# Reading a minibinder's interface with acylphosphatase

Let's start with a phenylalanine. It sits in a loop of our target, acylphosphatase, an oily ring in a site otherwise rich in arginines and glutamates. A 63-residue minibinder lays two helices across this site. Every structure and binding effect we discuss is computed, and none is measured in a laboratory.

Here is the target: MENNGKKRVAMRVHGKVQGVFFRASTEEKAQELGLTGFVQNEPDGTVYLEAEGSPEALKQLEQWAQDGPRRAQVKQVEVEEKDSLEGFEKFEQRR

And here is the starting binder: SLSPEEKEIAKESIEFIRNYVKKAPPEEFEKIIADFRSDFSGFPPELLNYIMSELYEIVAEAQ

Predicted structure:
């Protein structure tokens, strides 16, 4: 089975979420969970990420993102399951 | 000088940076500096300068 039960999920995090190590913290958490993908700051002030991996690991990342790192003030996490995998090989920060 | 709150932010930031750099390969250090500088861009200038000085020292020690 080529997918190994993996899913791809996109998340957009709203609130006071830039300038608080959100990207670096997301990367650390995703790597702990064995997820691949990316996280980036958006011009509208949100943080956007995509992650691929097991549904269980993806749910844990989503739950973590509801709080974020200590100085974040997360108002909302929008979550969308994507139709297909991109095949990310690692989890990395993007600008 | 830094306020008591700013000193705590600096301490937490420096500890995060140290652990992050410890795990990273040296070829990523330029990107890491740029990523953290971006995160600090909204900090007051004195806090920003203090943390950036420590970041450069941490990177230098890691080589």
């Amino acid at each position: 089975m080529e997918n190994n039960g993996k899913k791809r999920v996109a998340m957009r995090v709203h609130g006071k979420v830039q300038g608080v190590f959100f990207r670096a913290s997301t990367e650390e958490k995703a790597q702990e969970l064995g997820l691949t993908g990316f996280v980036q700051n958006e011009p509208d002030g949100t943080v956007y990420l995509e992650a691929e991996g097991s549904p269980e690991a993806l749910k844990q990342l989503e739950q973590w993102a509801q709080d974020g790192p200590r100085r974040a003030q997360v108002k909302q996490v929008e979550v969308e399951e994507k139709d297909s995998l991109e095949g990310f090989e690692k989890f990395e920060q993007r600008r | 000088s830094l306020s008591p709150e700013e000193k705590e932010i600096a301490k937490e930031s420096i500890e995060f940076i140290r652990n992050y750099v410890k795990k990273a390969p040296p070829e990523e250090f330029e990107k890491i500096i740029a990523d953290f500088r971006s995160d600090f861009s909204g900090f007051p200038p004195e806090l920003l300068n203090y943390i950036m000085s420590e970041l450069y020292e941490i990177v230098a020690e890691a080589q």

That ring is target Phe21, and binder residues Ser13, Phe16, Phe36 and Phe40 gather around it. Each round makes one binder mutation and compares it with the working design, the best we have so far.

## Around the target's Phe21

We begin with Ser13Met, in helix 1, and the predicted effect on binding is neutral. Methionine rests against target Phe21, as serine does. Helix 2 picks up contacts, while binder Ile9 loses target Arg71. The longer side chain brings no net benefit, so we keep serine.

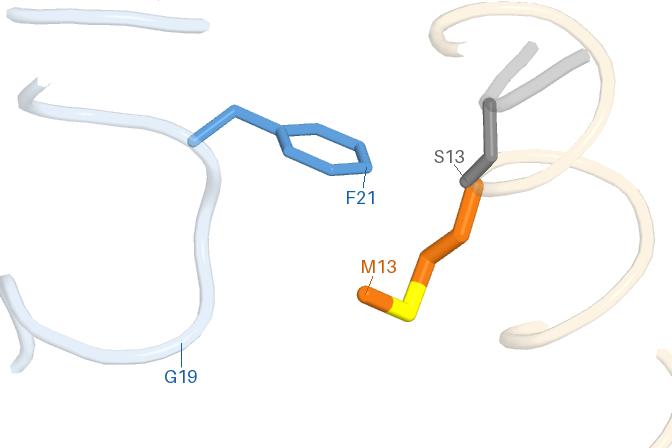
Ser13Met beside target Gly19 and Phe21, with the old side chain gray, the new one orange and target residues blue. The close-ups each come from a single predicted structure, whose polar contacts are dashed; the text follows the consensus of the predictions, so the two can differ.

As a variant of the working design, Phe36Ser is predicted to be a weaker binder. The original ring reaches from helix 2 to target Phe21, and with serine the binder cannot be placed reliably. Presumably a small polar group cannot replace that nonpolar surface.

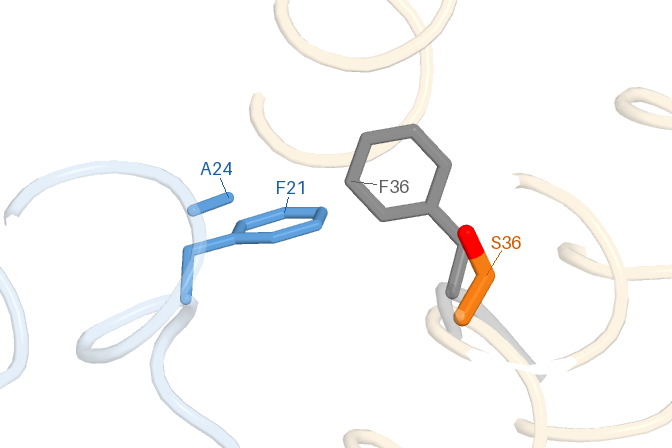
Phe36Ser with target Phe21 and Ala24.

Next comes Phe40Gln, further along helix 2: predicted binding stays put. Glutamine still lies against target Phe21, although the salt bridges from binder Glu12 to target Arg70 and binder Asp39 to target Arg23 disappear. A ring seems dispensable here, but a tie leaves the working design unchanged.

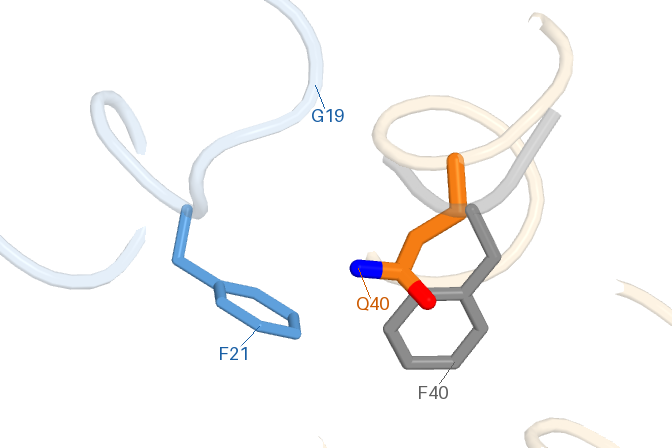
Phe40Gln with target Gly19 and Phe21.

So here's the deal with Phe16Leu: it is expected to bind worse. From helix 1, the phenylalanine spans target Phe21, Ala24 and Ser25, whereas the leucine variant has no dependable placement. Leucine is also hydrophobic, so the ring's breadth probably matters.

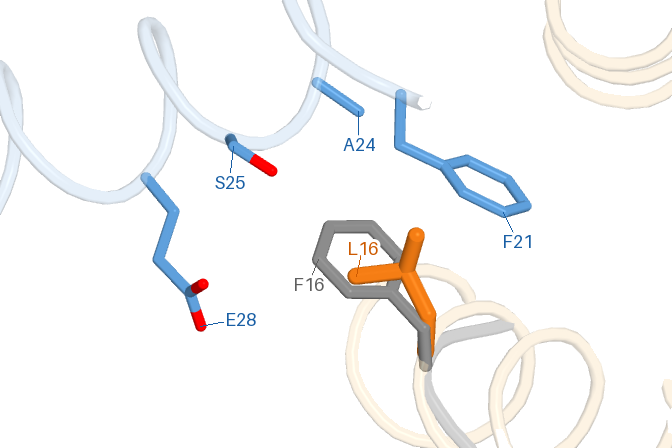
Phe16Leu, laid onto the earlier design's pose, with target Phe21, Ala24, Ser25 and Glu28.

## The charged rim

Now Lys31Asp, and its computed consequence for complex formation: no difference. The helix 2 lysine hydrogen-bonds to the backbone of target Gln93, while aspartate only grazes target Arg95. That bond appears expendable, though lysine stays.

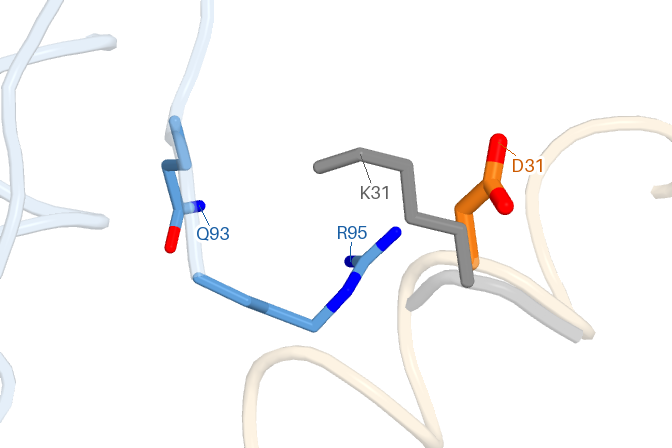
Lys31Asp with target Gln93 and Arg95.

For Tyr20Trp, in helix 1, the predicted verdict is an equivalent binder. Tyrosine hydrogen-bonds to target Glu27 and Gln93. Tryptophan gives up those bonds and spreads over target Ala24, Glu27 and Glu28, perhaps an even trade of polar bonds for packing. We keep tyrosine.

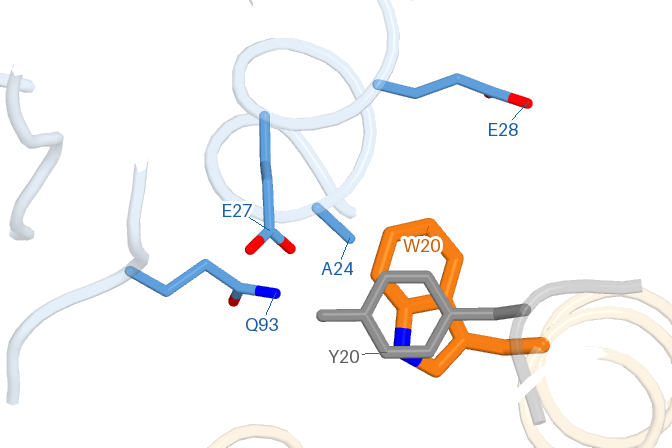
Tyr20Trp with target Ala24, Glu27, Glu28 and Gln93.

We evaluate Glu12Trp, also in helix 1, and the computed call is neutral. Glutamate pairs with the positive charges of target Arg70 and Arg71; tryptophan instead leans on both and on target Phe21. Aromatic rings sit well against arginine, which may offset the lost salt bridges. Glutamate stays.

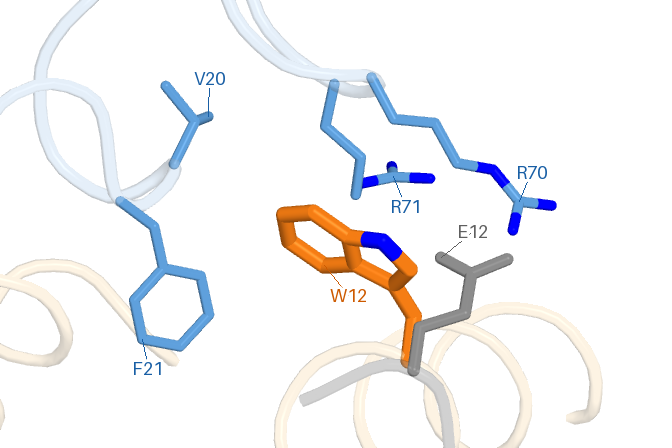
Glu12Trp with target Val20, Phe21, Arg70 and Arg71.

Against the working design, Ser38Asp is predicted to be a stronger binder. This helix 2 position exchanges a hydrogen bond to target Arg23 for a salt bridge with target Arg95, and the backbone of binder Asp35 now bonds to that Arg23. A negative charge plausibly suits a spot near two arginines. We carry Asp38 forward.

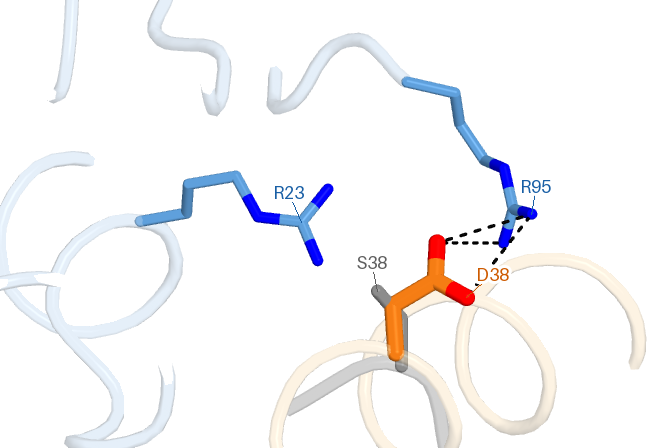
Ser38Asp with target Arg23 and Arg95.

## Along the target's Gly19 to Phe21 loop

On to Phe40Leu: predicted binding goes up sharply. Both side chains touch target Phe21, so look at the neighbors. Binder Asp38 gains a salt bridge with target Arg23, and binder Asp39 gains a hydrogen bond to the backbone of target Phe21. Leucine may let helix 2 settle better than the bulkier ring does, while keeping an oily character that glutamine lacks. Leu40 joins the working design.

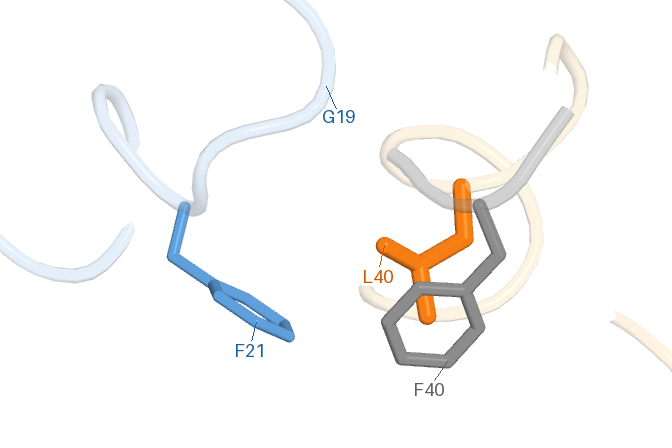
Phe40Leu with target Gly19 and Phe21.

Here's the story with Ser13Phe: it is modelled to bind worse. Where serine meets only target Phe21, the ring also reaches target Val20 and Arg71. Yet binder Asp39 loses its bond to the target backbone, and binder Tyr20 leaves target Glu28. A rigid ring here may nudge the binder out of position.

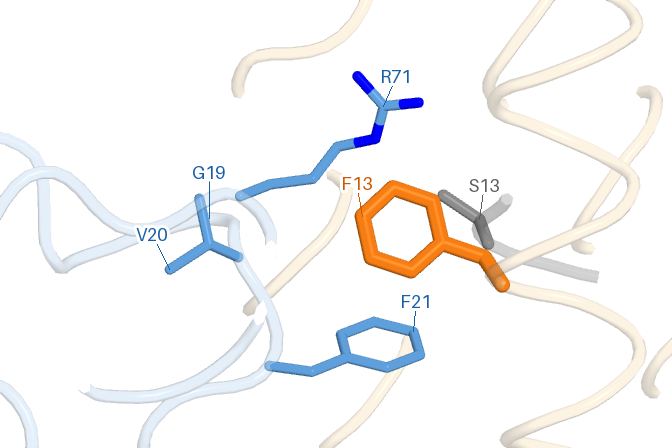
Ser13Phe with target Gly19, Val20, Phe21 and Arg71.

Take Asp39Leu, in helix 2, and its predicted consequence for the complex: a large loss. Aspartate both accepts a hydrogen bond from the backbone of target Phe21 and pairs with target Arg23. Leucine is similar in shape but can do neither, which likely explains why no convincing bound arrangement emerges.

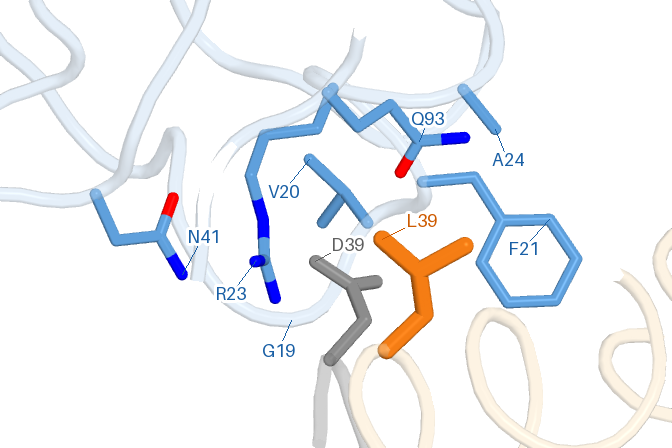
Asp39Leu with target Gly19, Val20, Phe21, Arg23 and nearby residues.

For Phe43Tyr, the computed verdict is an improved binder. In the loop after helix 2, phenylalanine merely brushes target Gly19, whereas tyrosine, with its added hydroxyl, hydrogen-bonds to that residue's backbone. Binder Asp39 also gains a bond to the backbone of target Val20, and binder Asp35 a salt bridge with target Arg95. The hydroxyl seems to help fasten this edge, and we keep Tyr43.

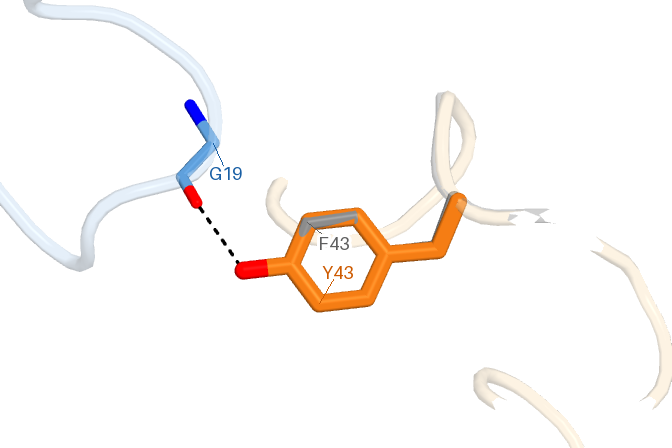
Phe43Tyr with target Gly19.

Next door we assess Gly42Val, and the predicted call is neutral. Glycine has no consistent contact, and valine only skims target Gln18 and Gly19. Other contacts come and go, but this loop position looks peripheral. Glycine remains.

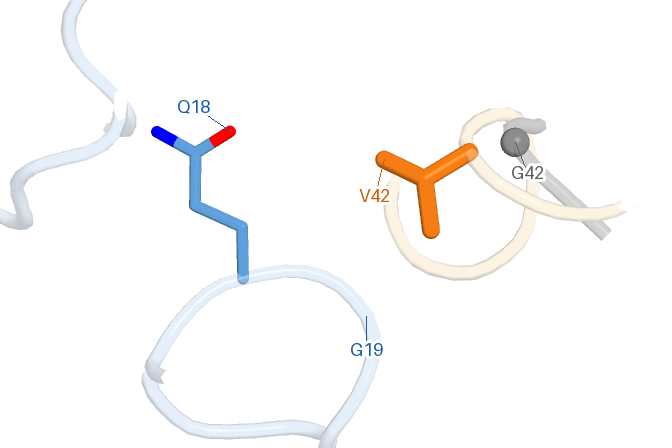
Gly42Val with target Gln18 and Gly19.

## Across the binder's helices

As a variant of the working design, Ile17Gln is predicted to bind equally well. Either side chain reaches target Phe21 from helix 1. Target Gln93 loses hydrogen bonds with binder Tyr20 and Lys31 but gains one with binder Asp35, suggesting that the rim can rearrange. We retain isoleucine.

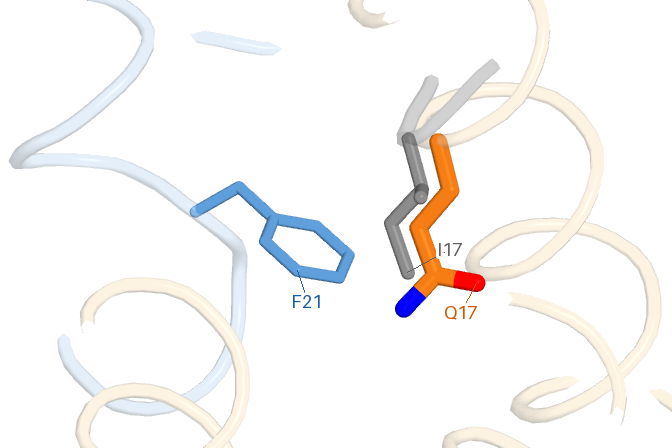
Ile17Gln with target Phe21.

A note on Asp35Gln, in helix 2: expected binding holds steady. The salt bridge with target Arg95 gives way to a hydrogen bond and packing with target Gln93. Either polar partner apparently serves, and aspartate stays.

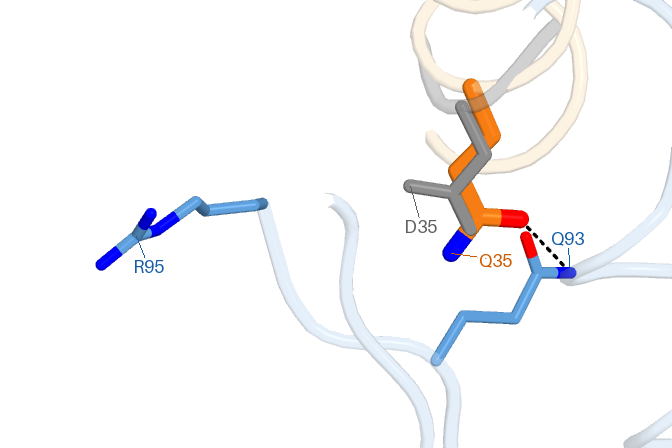
Asp35Gln with target Gln93 and Arg95.

So what about Asp39Tyr? It is predicted to bind far worse. By now the aspartate touches target Gly19, bonds to the backbones of target Val20 and Phe21, and pairs with target Arg23. With tyrosine, the binder's placement is uncertain. Together with the leucine result, this suggests a need for a compact, negatively charged group.

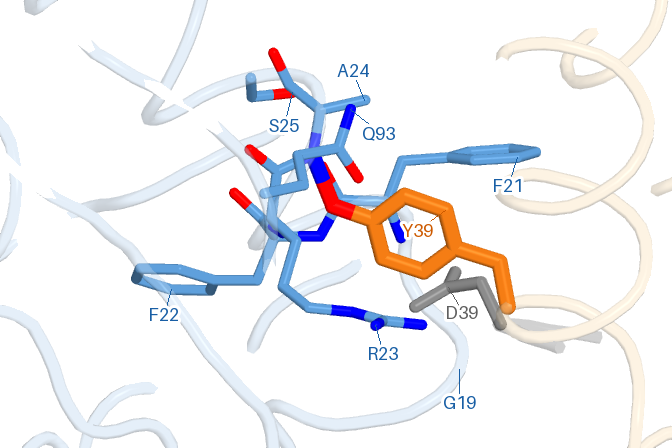
Asp39Tyr with target Gly19, Phe21, Arg23 and nearby residues.

Consider Ser13Trp and its computed consequence for binding: a large loss. Tryptophan adds target Val20 and Arg71 to serine's contact with target Phe21. Meanwhile binder Ile17 loses that ring, and binder Asp39 loses its bond to target Val20. Flexible methionine is tolerated in the starting design, so rigid bulk is the likely trouble, with the larger ring costing more.

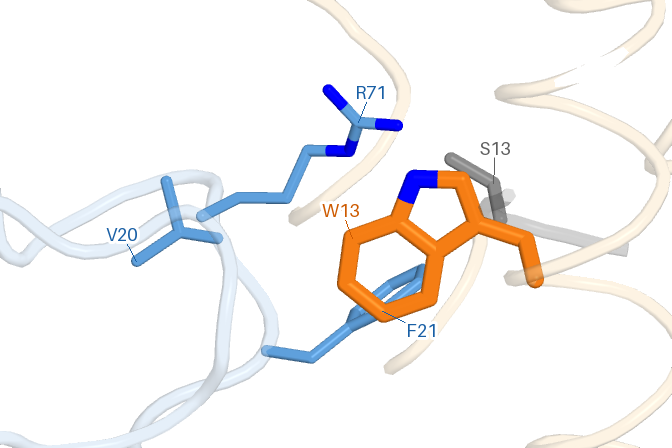
Ser13Trp with target Val20, Phe21 and Arg71.

For Ala34Pro, the predicted verdict is a severely impaired binder. Both residues make only glancing contact with target Arg95, which explains little. Proline lacks the backbone hydrogen a helix relies on, so it may distort helix 2. Consistent with a shift, binder Asp35 loses its salt bridge with target Arg95, and binder Glu28 comes close to the like charge of target Glu27.

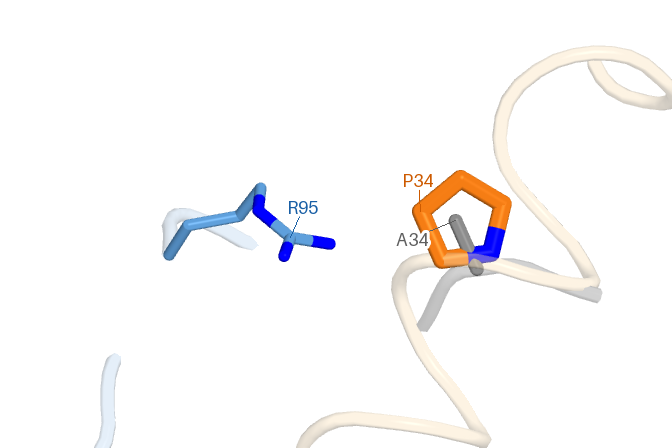
Ala34Pro with target Arg95.

## The whole interface

The best design overall carries Ser38Asp, Phe40Leu and Phe43Tyr. It is predicted to bind far better than the start, and its interface is modelled with confidence.

Here is its sequence: SLSPEEKEIAKESIEFIRNYVKKAPPEEFEKIIADFRDDLSGYPPELLNYIMSELYEIVAEAQ

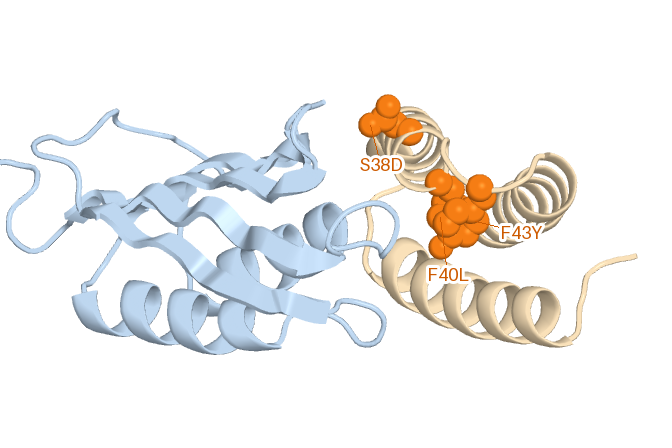
The final complex, with the target pale blue, the binder pale orange and the side chains that differ from the start as orange spheres.

So what does this target want? The predictions favor a fitted nonpolar cradle for target Phe21, with phenylalanines at binder positions 16 and 36 and leucine at 40. They favor aspartate at binder position 39, engaging both the target's loop backbone and its Arg23. Another aspartate at binder position 38 suits target Arg23 and Arg95, and tyrosine at 43 reaches the backbone of target Gly19.

Binder positions 12, 17, 20, 31, 35 and 42 each accept the one alternative tried, with no predicted gain. The predictions discourage shrinking the binder's rings at 16 and 36, putting a bulky ring at 13, replacing the carboxylate at 39, and placing proline within helix 2 at 34.